Scientist: How does a small protein grip a surface where long, positively charged side chains surround an oily patch? That is the problem posed by this four-helix bundle protein from Campylobacterales.

The target is: MGVSKEENSKRLRYIRLLGRFISGIIAWLSKADHPTKEQYDQKVDMNFRFLEKNEAVKLYKDEYTELEALGQKILDFRAGDETIETIKEELFYAQNQLEKRINARRYKKSKHDNHANDGW

The starting minibinder is: SSELERLVRRLRRALLIGDDDNFDFFAEVIPEPNFTVEDVRMFMKSLREDYNLSEEELRELEEVKEEMERVLRRRERRRQ

Predicted structure:
């Protein structure tokens, strides 16, 4: 145990907020009426400022590392030339892949006594 | 704080916001001790841009904004 109870609590809260930041941007993209790249950049800047208020602790698990990567991808699109359509496709795909990996881990854990096949 | 949490719940009701990951993100951060008056302004700007608010909903949003600012100014004075 390399961290205090308070540090672990802050880390878990940051992880939850990072997840909500990601799903929040993706939800906004899904619902916005013809968003422009400028609107995307502004929305991400706005929401990221709120995320930044929480002190970050380095993530230790693969699923949290992947979560940070997805958050960074959202941030990196601000400097890129991708269309909104491309951004939506890439973020939806990345979110789906992350969810599948999380669910696969839970599936294997719950099926440790009753493994069937490698179908999901 | 419980005051800010109640104001967020009031806003969700007034604007008829249900399950919404974007709103839920803000709902998580608003009660934080380091949330400021400037953050309230940015939050309210975001709501005006993200939701198609009626004139009545805009009035309610302004009332909640003023209440949140009062709560935060009281909190800042108590720290001194």
């Amino acid at each position: 145990m390399g961290v205090s109870k308070e540090e672990n609590s802050k880390r878990l809260r940051y992880i939850r907020l990072l997840g909500r930041f990601i799903s929040g941007i993706i939800a906004w993209l899904s619902k916005a009426d013809h968003p422009t790249k400028e609107q995307y950049d502004q929305k991400v800047d706005m929401n990221f400022r709120f995320l930044e208020k929480n002190e970050a602790v380095k993530l230790y698990k693969d699923e949290y590392t992947e979560l940070e990567a997805l958050g960074q991808k959202i941030l990196d699109f601000r400097a890129g030339d991708e269309t909104i359509e491309t951004i939506k496709e890439e973020l939806f795909y990345a979110q789906n892949q992350l969810e599948k990996r999380i669910n696969a881990r839970r599936y294997k854990k719950s099926k440790h006594d009753n493994h069937a096949n490698d179908g999901w | 704080s419980s005051e800010l949490e109640r104001l967020v719940r009031r806003l969700r009701r007034a604007l008829l916001i249900g399950d919404d990951d974007n709103f839920d993100f803000f709902a998580e951060v608003i009660p934080e001790p380091n949330f400021t008056v400037e953050d309230v302004r940015m939050f309210m700007k975001s709501l005006r841009e993200d939701y198609n608010l009626s004139e009545e909903e805009l009035r309610e949003l302004e009332e909640v904004k003023e209440e949140m600012e009062r709560v935060l100014r009281r909190r800042e004075r108590r720290r001194q």

Colleague: Every structure and binding effect here is a computed estimate, not a measurement. Mutations always refer to the binder, and each design builds on the reference, the best so far.

Scientist: What is the expected outcome of p.Phe43Arg?

Colleague: Probably greatly diminished binding. Phe43 has no steady target contact, yet with arginine no reliable complex emerges. Positive charge may suit this basic surface poorly, or the binder's fold may suffer.

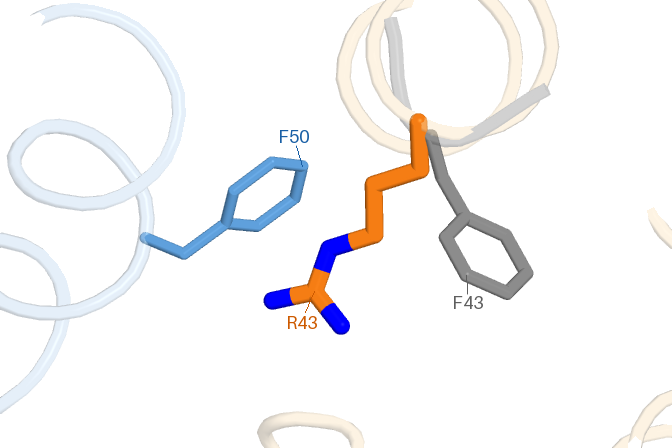
p.Phe43Arg overlaid on the earlier pose near target Phe50, with the old side chain gray, the new orange and target residues blue. These views use one predicted model apiece and draw its polar contacts as dashes; only those that persist from model to model count as bonds in the text.

Scientist: Do p.Asp19Asn, p.Asp24Glu, p.Val29Thr and p.Phe43Tyr reduce binding?

Colleague: No, predicted binding rises greatly, making this the reference. Tyr43 now rests against target Met46 and Phe50, plausibly extending the hydrophobic contact. Thr29 keeps valine's contact with target Phe50, and Asn19 makes no steady contact. Glu24 lies against target Arg20 without the old salt bridge, which binder Asp21 now supplies. No single mutation can take the credit.

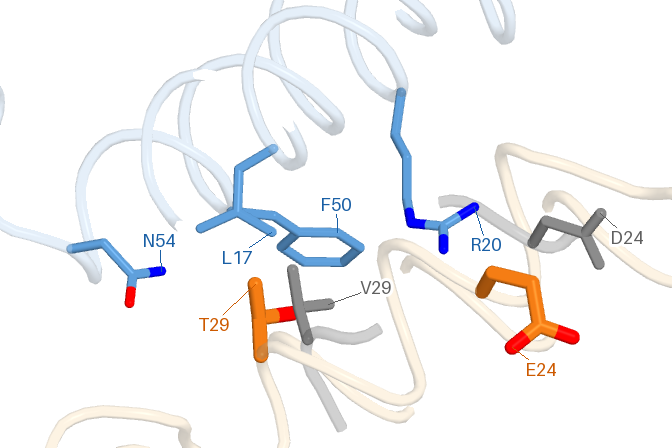
p.Val29Thr and p.Asp24Glu with target Leu17, Arg20 and Phe50.

Scientist: Do p.Asn22Tyr, p.Phe35Val, p.Tyr43Ile and p.Asp50Tyr leave binding unchanged?

Colleague: No, predicted binding falls sharply. Tyr22 trades hydrogen bonds to target Gly24 and Asn47 for one to Lys43. Val35 loses target Phe50 and Lys53, and Ile43 loses target Met46. Tyr50 touches target Trp28 and Lys31 but gives up the salt bridge to Lys43.

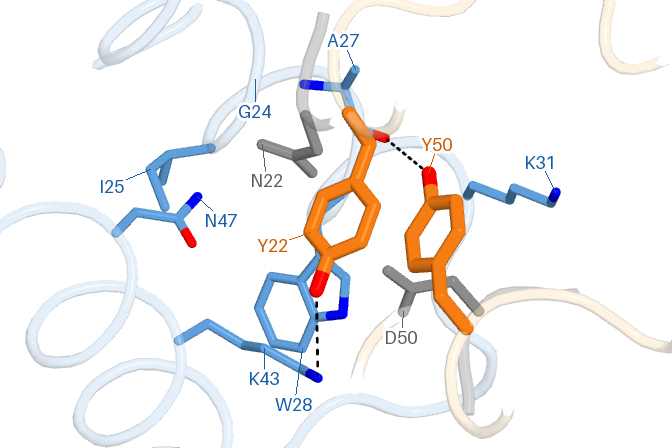
p.Asn22Tyr and p.Asp50Tyr with target Gly24, Trp28, Lys43 and Asn47.

Scientist: Do p.Glu24Lys and p.Glu28Arg sacrifice binding strength?

Colleague: Yes, a great deal in the prediction. Glu28, on the binder's second helix, pairs with target Arg16 and Arg20. Its replacement puts positive charge beside Arg20, which Lys24 only grazes. Repulsion is a likely cause.

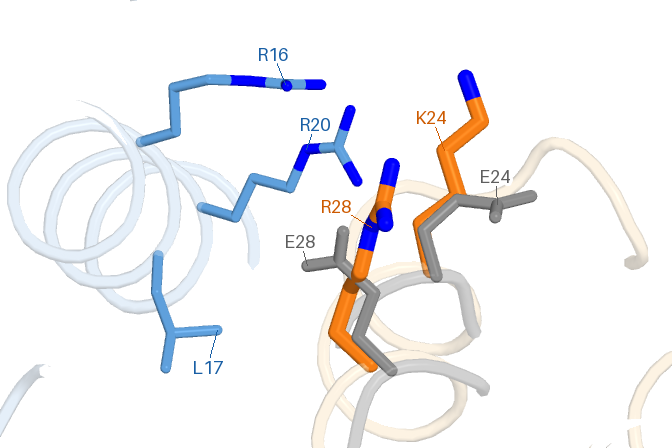
p.Glu28Arg and p.Glu24Lys with target Arg16, Leu17 and Arg20.

Scientist: Would p.Glu24Asp with p.Asp50Val bind any differently from the reference?

Colleague: Yes, far more weakly by prediction, with no dependable pose. Aspartate shortens the side chain lying against target Arg20, and valine cannot keep the salt bridge to target Lys43. Either could matter.

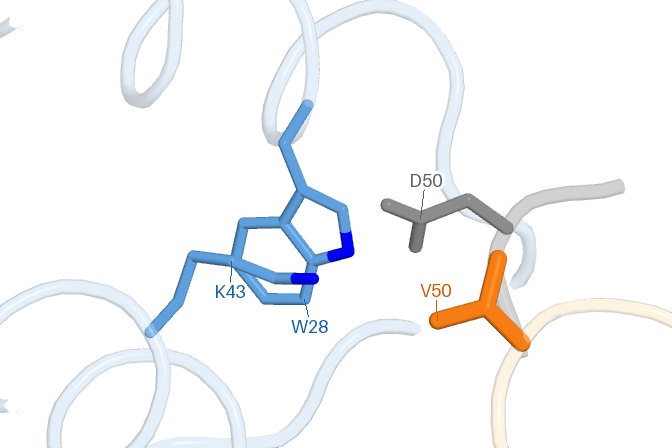
p.Asp50Val with target Trp28 and Lys43.

Scientist: What should we expect from p.Asp21Tyr?

Colleague: Probably unchanged binding, so the reference stays. Aspartate's salt bridge to target Arg20 and hydrogen bond to Ser23 give way to a ring against Ser23 and Ala27. That packing, and a new bridge from binder Glu28 to target Arg13, may compensate.

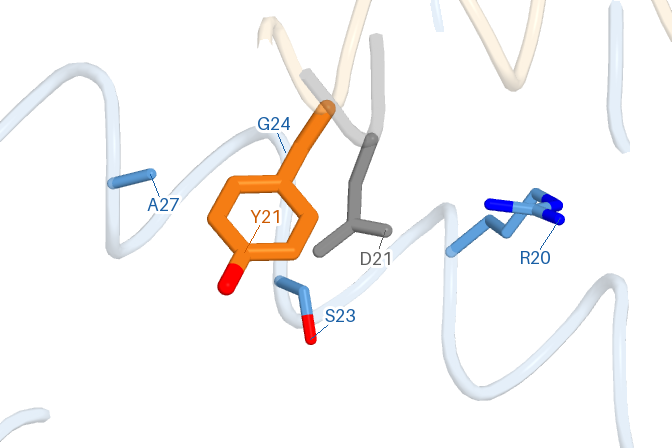
p.Asp21Tyr with target Arg20, Ser23 and Ala27.

Scientist: Does p.Asn22Ser reduce binding?

Colleague: Yes, the prediction is weaker. Asparagine's amide hydrogen-bonds to both the backbone of target Gly24 and target Asn47. Serine hardly reaches either, so being polar seems insufficient without the right length and geometry.

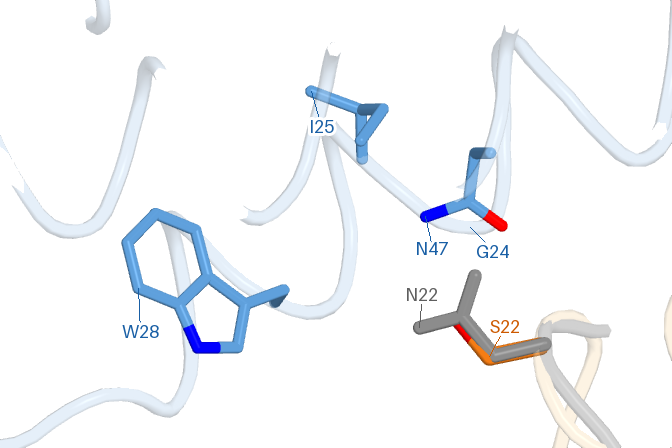
p.Asn22Ser with target Gly24 and Asn47.

Scientist: Does p.Met42Arg leave binding unchanged?

Colleague: No, computed binding drops steeply. Met42, on the binder's third helix, lies against target Met46 and Arg49. Arginine keeps the Met46 contact but sets its charge beside Arg49, where a neutral chain presumably avoids repulsion.

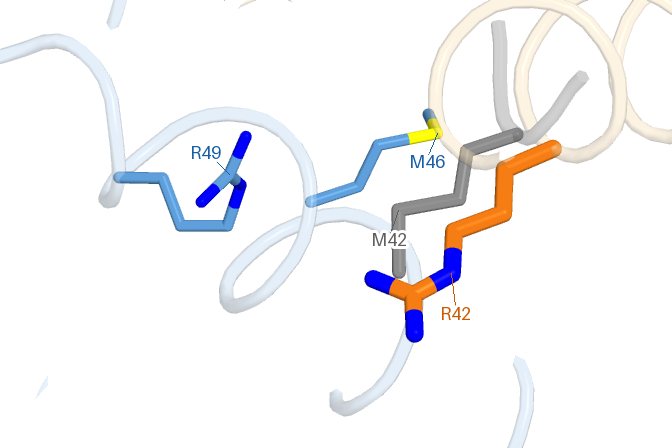
p.Met42Arg with target Met46 and Arg49.

Scientist: Do p.Asn22Leu and p.Ser46Asp cost binding strength?

Colleague: Yes, the predicted cost is large. Leu22 touches target Gly24, Ile25 and Lys43 but cannot make asparagine's hydrogen bonds. Asp46 turns serine's hydrogen bond with target Lys43 into a salt bridge, while binder Asp21 and Glu28 lose theirs with target Arg20. One added charge pair apparently cannot offset the losses.

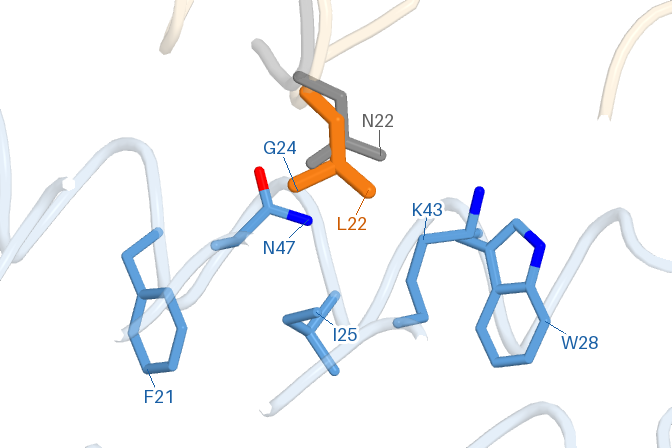
p.Asn22Leu with target Gly24, Ile25, Lys43 and Asn47.

Scientist: Would p.Asn22Gly with p.Asn34Phe bind any differently?

Colleague: Yes, it is predicted to bind much more weakly, and its placement is uncertain. Glycine removes the amide linking target Gly24 and Asn47. Phenylalanine might also disturb the loop where Asn34 makes a backbone hydrogen bond to target Lys53.

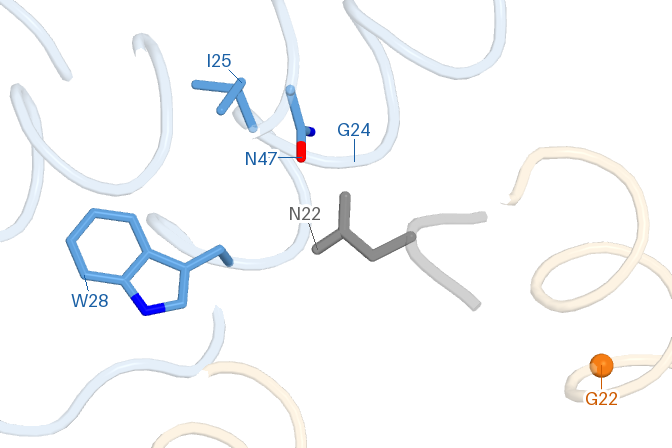
p.Asn22Gly overlaid on the earlier pose, with target Gly24 and Asn47.

Scientist: What is the outlook for p.Phe25Arg, p.Glu28Asp, p.Glu32Trp and p.Asp39His?

Colleague: Probably much poorer binding, with no credible complex. Phe25 sits among target Leu17, Phe21, Phe50 and Leu51, an unpromising place for a charge. The other mutations shorten or remove acids paired with target Arg13, Arg16, Arg20, Arg49 and Lys53.

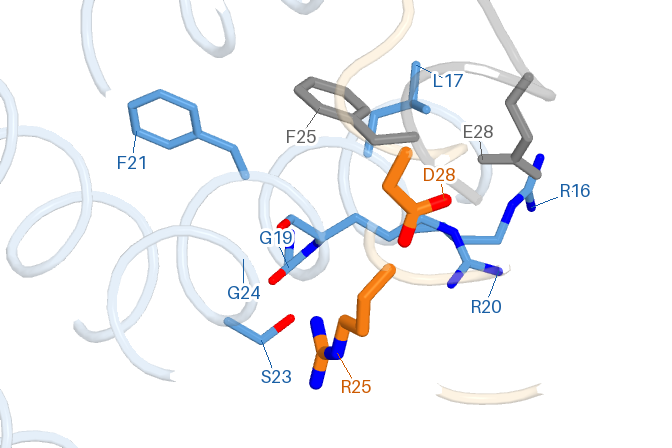
p.Phe25Arg and p.Glu28Asp overlaid on the earlier pose, with target Arg16, Leu17, Arg20 and Phe21.

Scientist: Do p.Gly18Asp and p.Glu49Asn weaken binding?

Colleague: No, predicted binding improves, and this becomes the reference. Neither original residue steadily touches the target. Asp18, in a loop, only brushes target Lys31, and Asn49 stays clear. Binder Asn19 gains a backbone hydrogen bond to that lysine, but other contacts disappear, so the contacts don't really explain the gain.

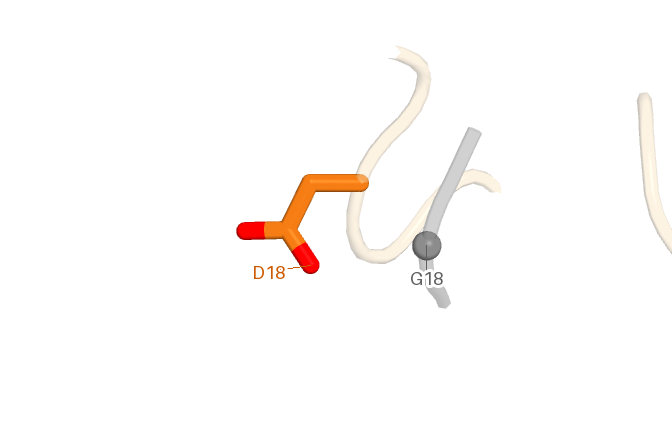
p.Gly18Asp, with no target residue close enough to draw.

Scientist: Is binding unchanged by p.Phe25Trp, p.Glu32Ala, p.Asp39Glu and p.Asp50Gln?

Colleague: No, it falls heavily in the prediction, leaving no trustworthy pose. Tryptophan may crowd phenylalanine's place by target Phe21 and Leu51. Ala32 removes a side chain touching target Lys53, Glu39 lengthens the partner of target Arg49 and Lys53, and Gln50 lacks the charge that pairs with target Lys43.

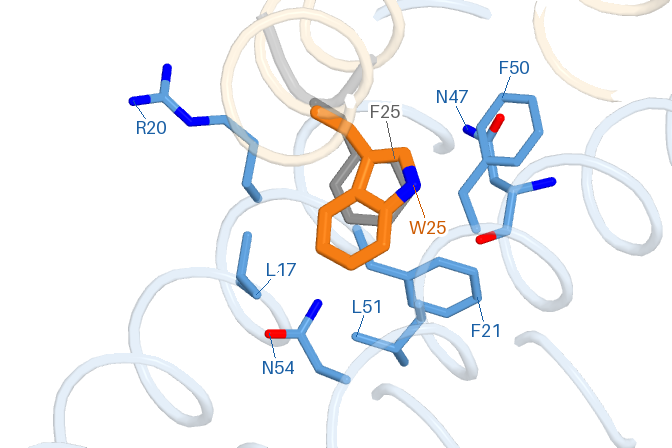
p.Phe25Trp overlaid on the earlier pose, with target Phe21, Phe50 and Leu51.

Scientist: Do p.Glu24Asp, p.Phe25Leu, p.Asn34Asp and p.Tyr43Phe sacrifice strength?

Colleague: Yes, predicted strength drops greatly and the binder shifts position. Leu25 leaves the hydrophobic patch for target Leu67. Positions 24, 34 and 43 lose their hold on target Arg20, Lys53, and Met46 with Phe50, respectively. The shift cannot be pinned on one mutation.

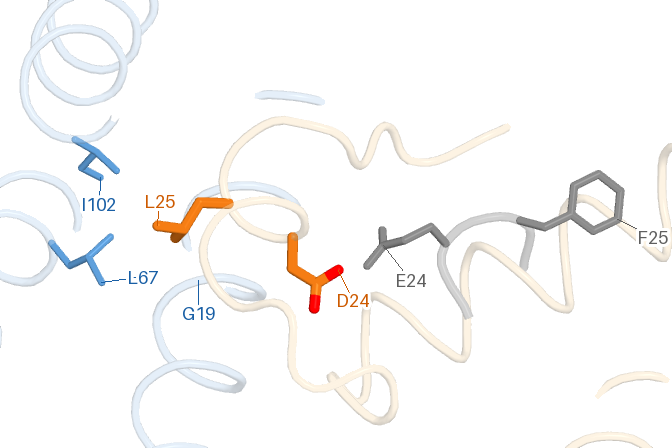
p.Phe25Leu and p.Glu24Asp, with the old binder overlaid on the new pose, and target Gly19, Leu67 and Ile102.

Scientist: Would p.Phe25Leu alone bind differently from the reference?

Colleague: Yes, more strongly by prediction, so it is carried forward. Leucine keeps target Phe21, Asn47 and Phe50, trading Arg20 and Leu51 for Leu17. Binder Asn22 regains its hydrogen bond to target Gly24, Phe26 returns to target Phe50, and Glu28 bridges to target Arg13. The smaller side chain may let its neighbors settle better. A mutation from a losing combination can thus still be useful.

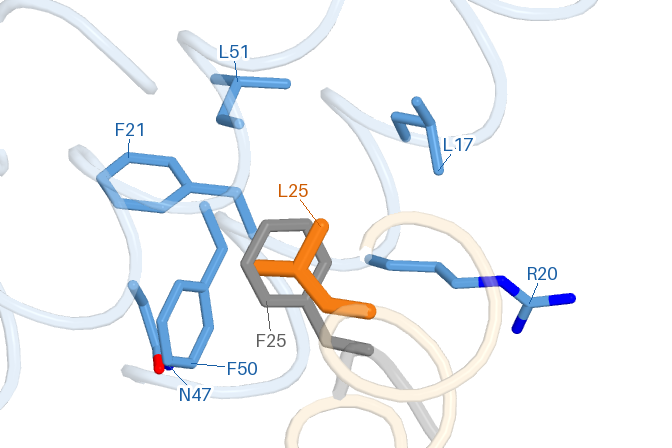
p.Phe25Leu with target Leu17, Phe21, Asn47 and Phe50.

Scientist: What is expected of p.Asn22Asp, p.Glu24Asp, p.Leu25Tyr and p.Glu32Leu?

Colleague: Probably far weaker binding, without a settled pose. Aspartate lacks Asn22's hydrogen-bond donor, and Tyr25 brings bulk and a hydroxyl to the oily patch. Asp24 has less reach toward target Arg20, and Leu32 cannot pair with target Arg13. All are plausible contributors.

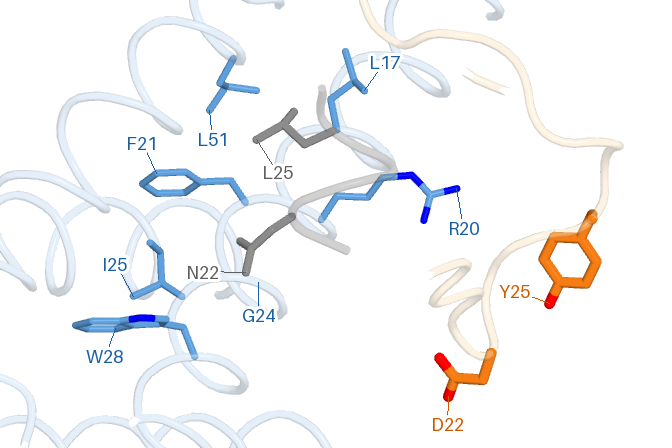
p.Leu25Tyr and p.Asn22Asp overlaid on the earlier pose, with target Leu17, Phe21 and Gly24.

Scientist: Do p.Asp21Ile and p.Glu24Asp reduce binding?

Colleague: Yes, modelled binding declines. Ile21 touches target Arg20, Ser23 and Gly24 without aspartate's salt bridge, while Asp24 still contacts Arg20. Binder Leu25 loses target Leu17. Tyrosine was tolerated at 21, so the missing charge alone may not explain this.

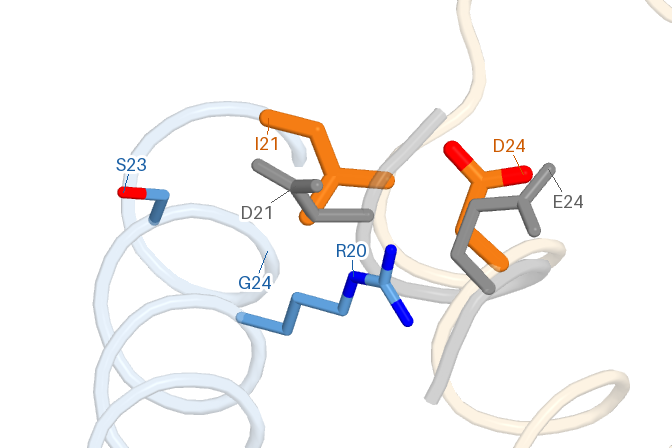
p.Asp21Ile and p.Glu24Asp with target Arg20, Ser23 and Gly24.

Scientist: Do p.Glu28Tyr and p.Phe35Asn leave binding as it is?

Colleague: No, predicted binding plunges and no convincing complex forms. Tyrosine cannot reproduce Glu28's salt bridges to target Arg13, Arg16 and Arg20, and asparagine removes the ring lying against target Phe50 and Lys53.

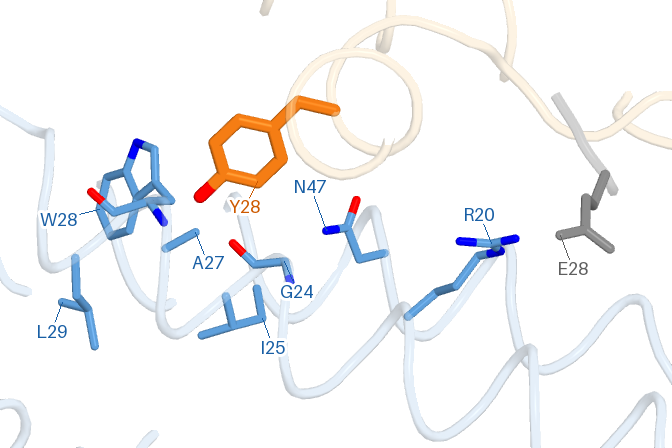
p.Glu28Tyr overlaid on the earlier pose, with target Arg20, Gly24 and Trp28.

Scientist: Which design is best overall?

Colleague: The one carrying p.Gly18Asp, p.Asp19Asn, p.Asp24Glu, p.Phe25Leu, p.Val29Thr, p.Phe43Tyr and p.Glu49Asn. It is predicted to bind far better than the start, with a confidently modelled interface.

Its sequence is: SSELERLVRRLRRALLIDNDDNFELFAETIPEPNFTVEDVRMYMKSLRNDYNLSEEELRELEEVKEEMERVLRRRERRRQ

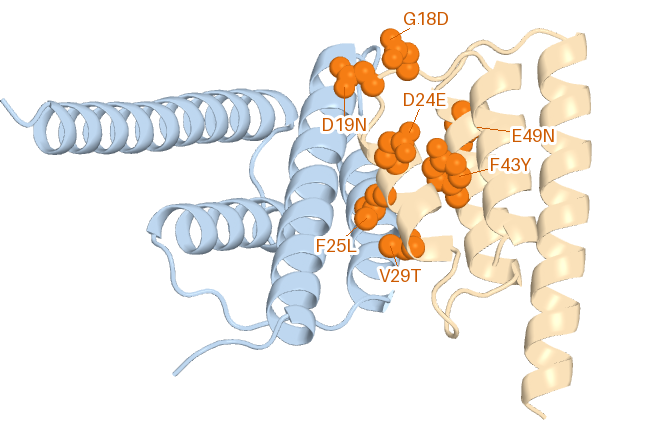
The final complex, with the target pale blue, the binder pale orange and side chains that differ from the start as orange spheres.

Scientist: So what does this target want from a binder?

Colleague: The predictions favor a hydrophobic center edged with acids. Binder Leu25 fits by target Leu17, Phe21 and Phe50 better than phenylalanine. Binder Phe26, Thr29, Phe35 and Tyr43 gather around target Phe50, and neutral Met42 covers target Met46. Position 22 favors asparagine, linking target Gly24 and Asn47, whereas 21 tolerates tyrosine.

Around that center, the favored design pairs Glu28 and Glu32 with the target's arginine cluster, Asp39 with target Arg49 and Lys53, and Asp50 with target Lys43, though these acids change only in combinations. Glutamate looks safer than aspartate at 24, with the same caveat. The predictions argue against arginine at binder positions 42 and 43 and, less directly, against positive charge at 24 and 28 or bulkier or charged residues at 25.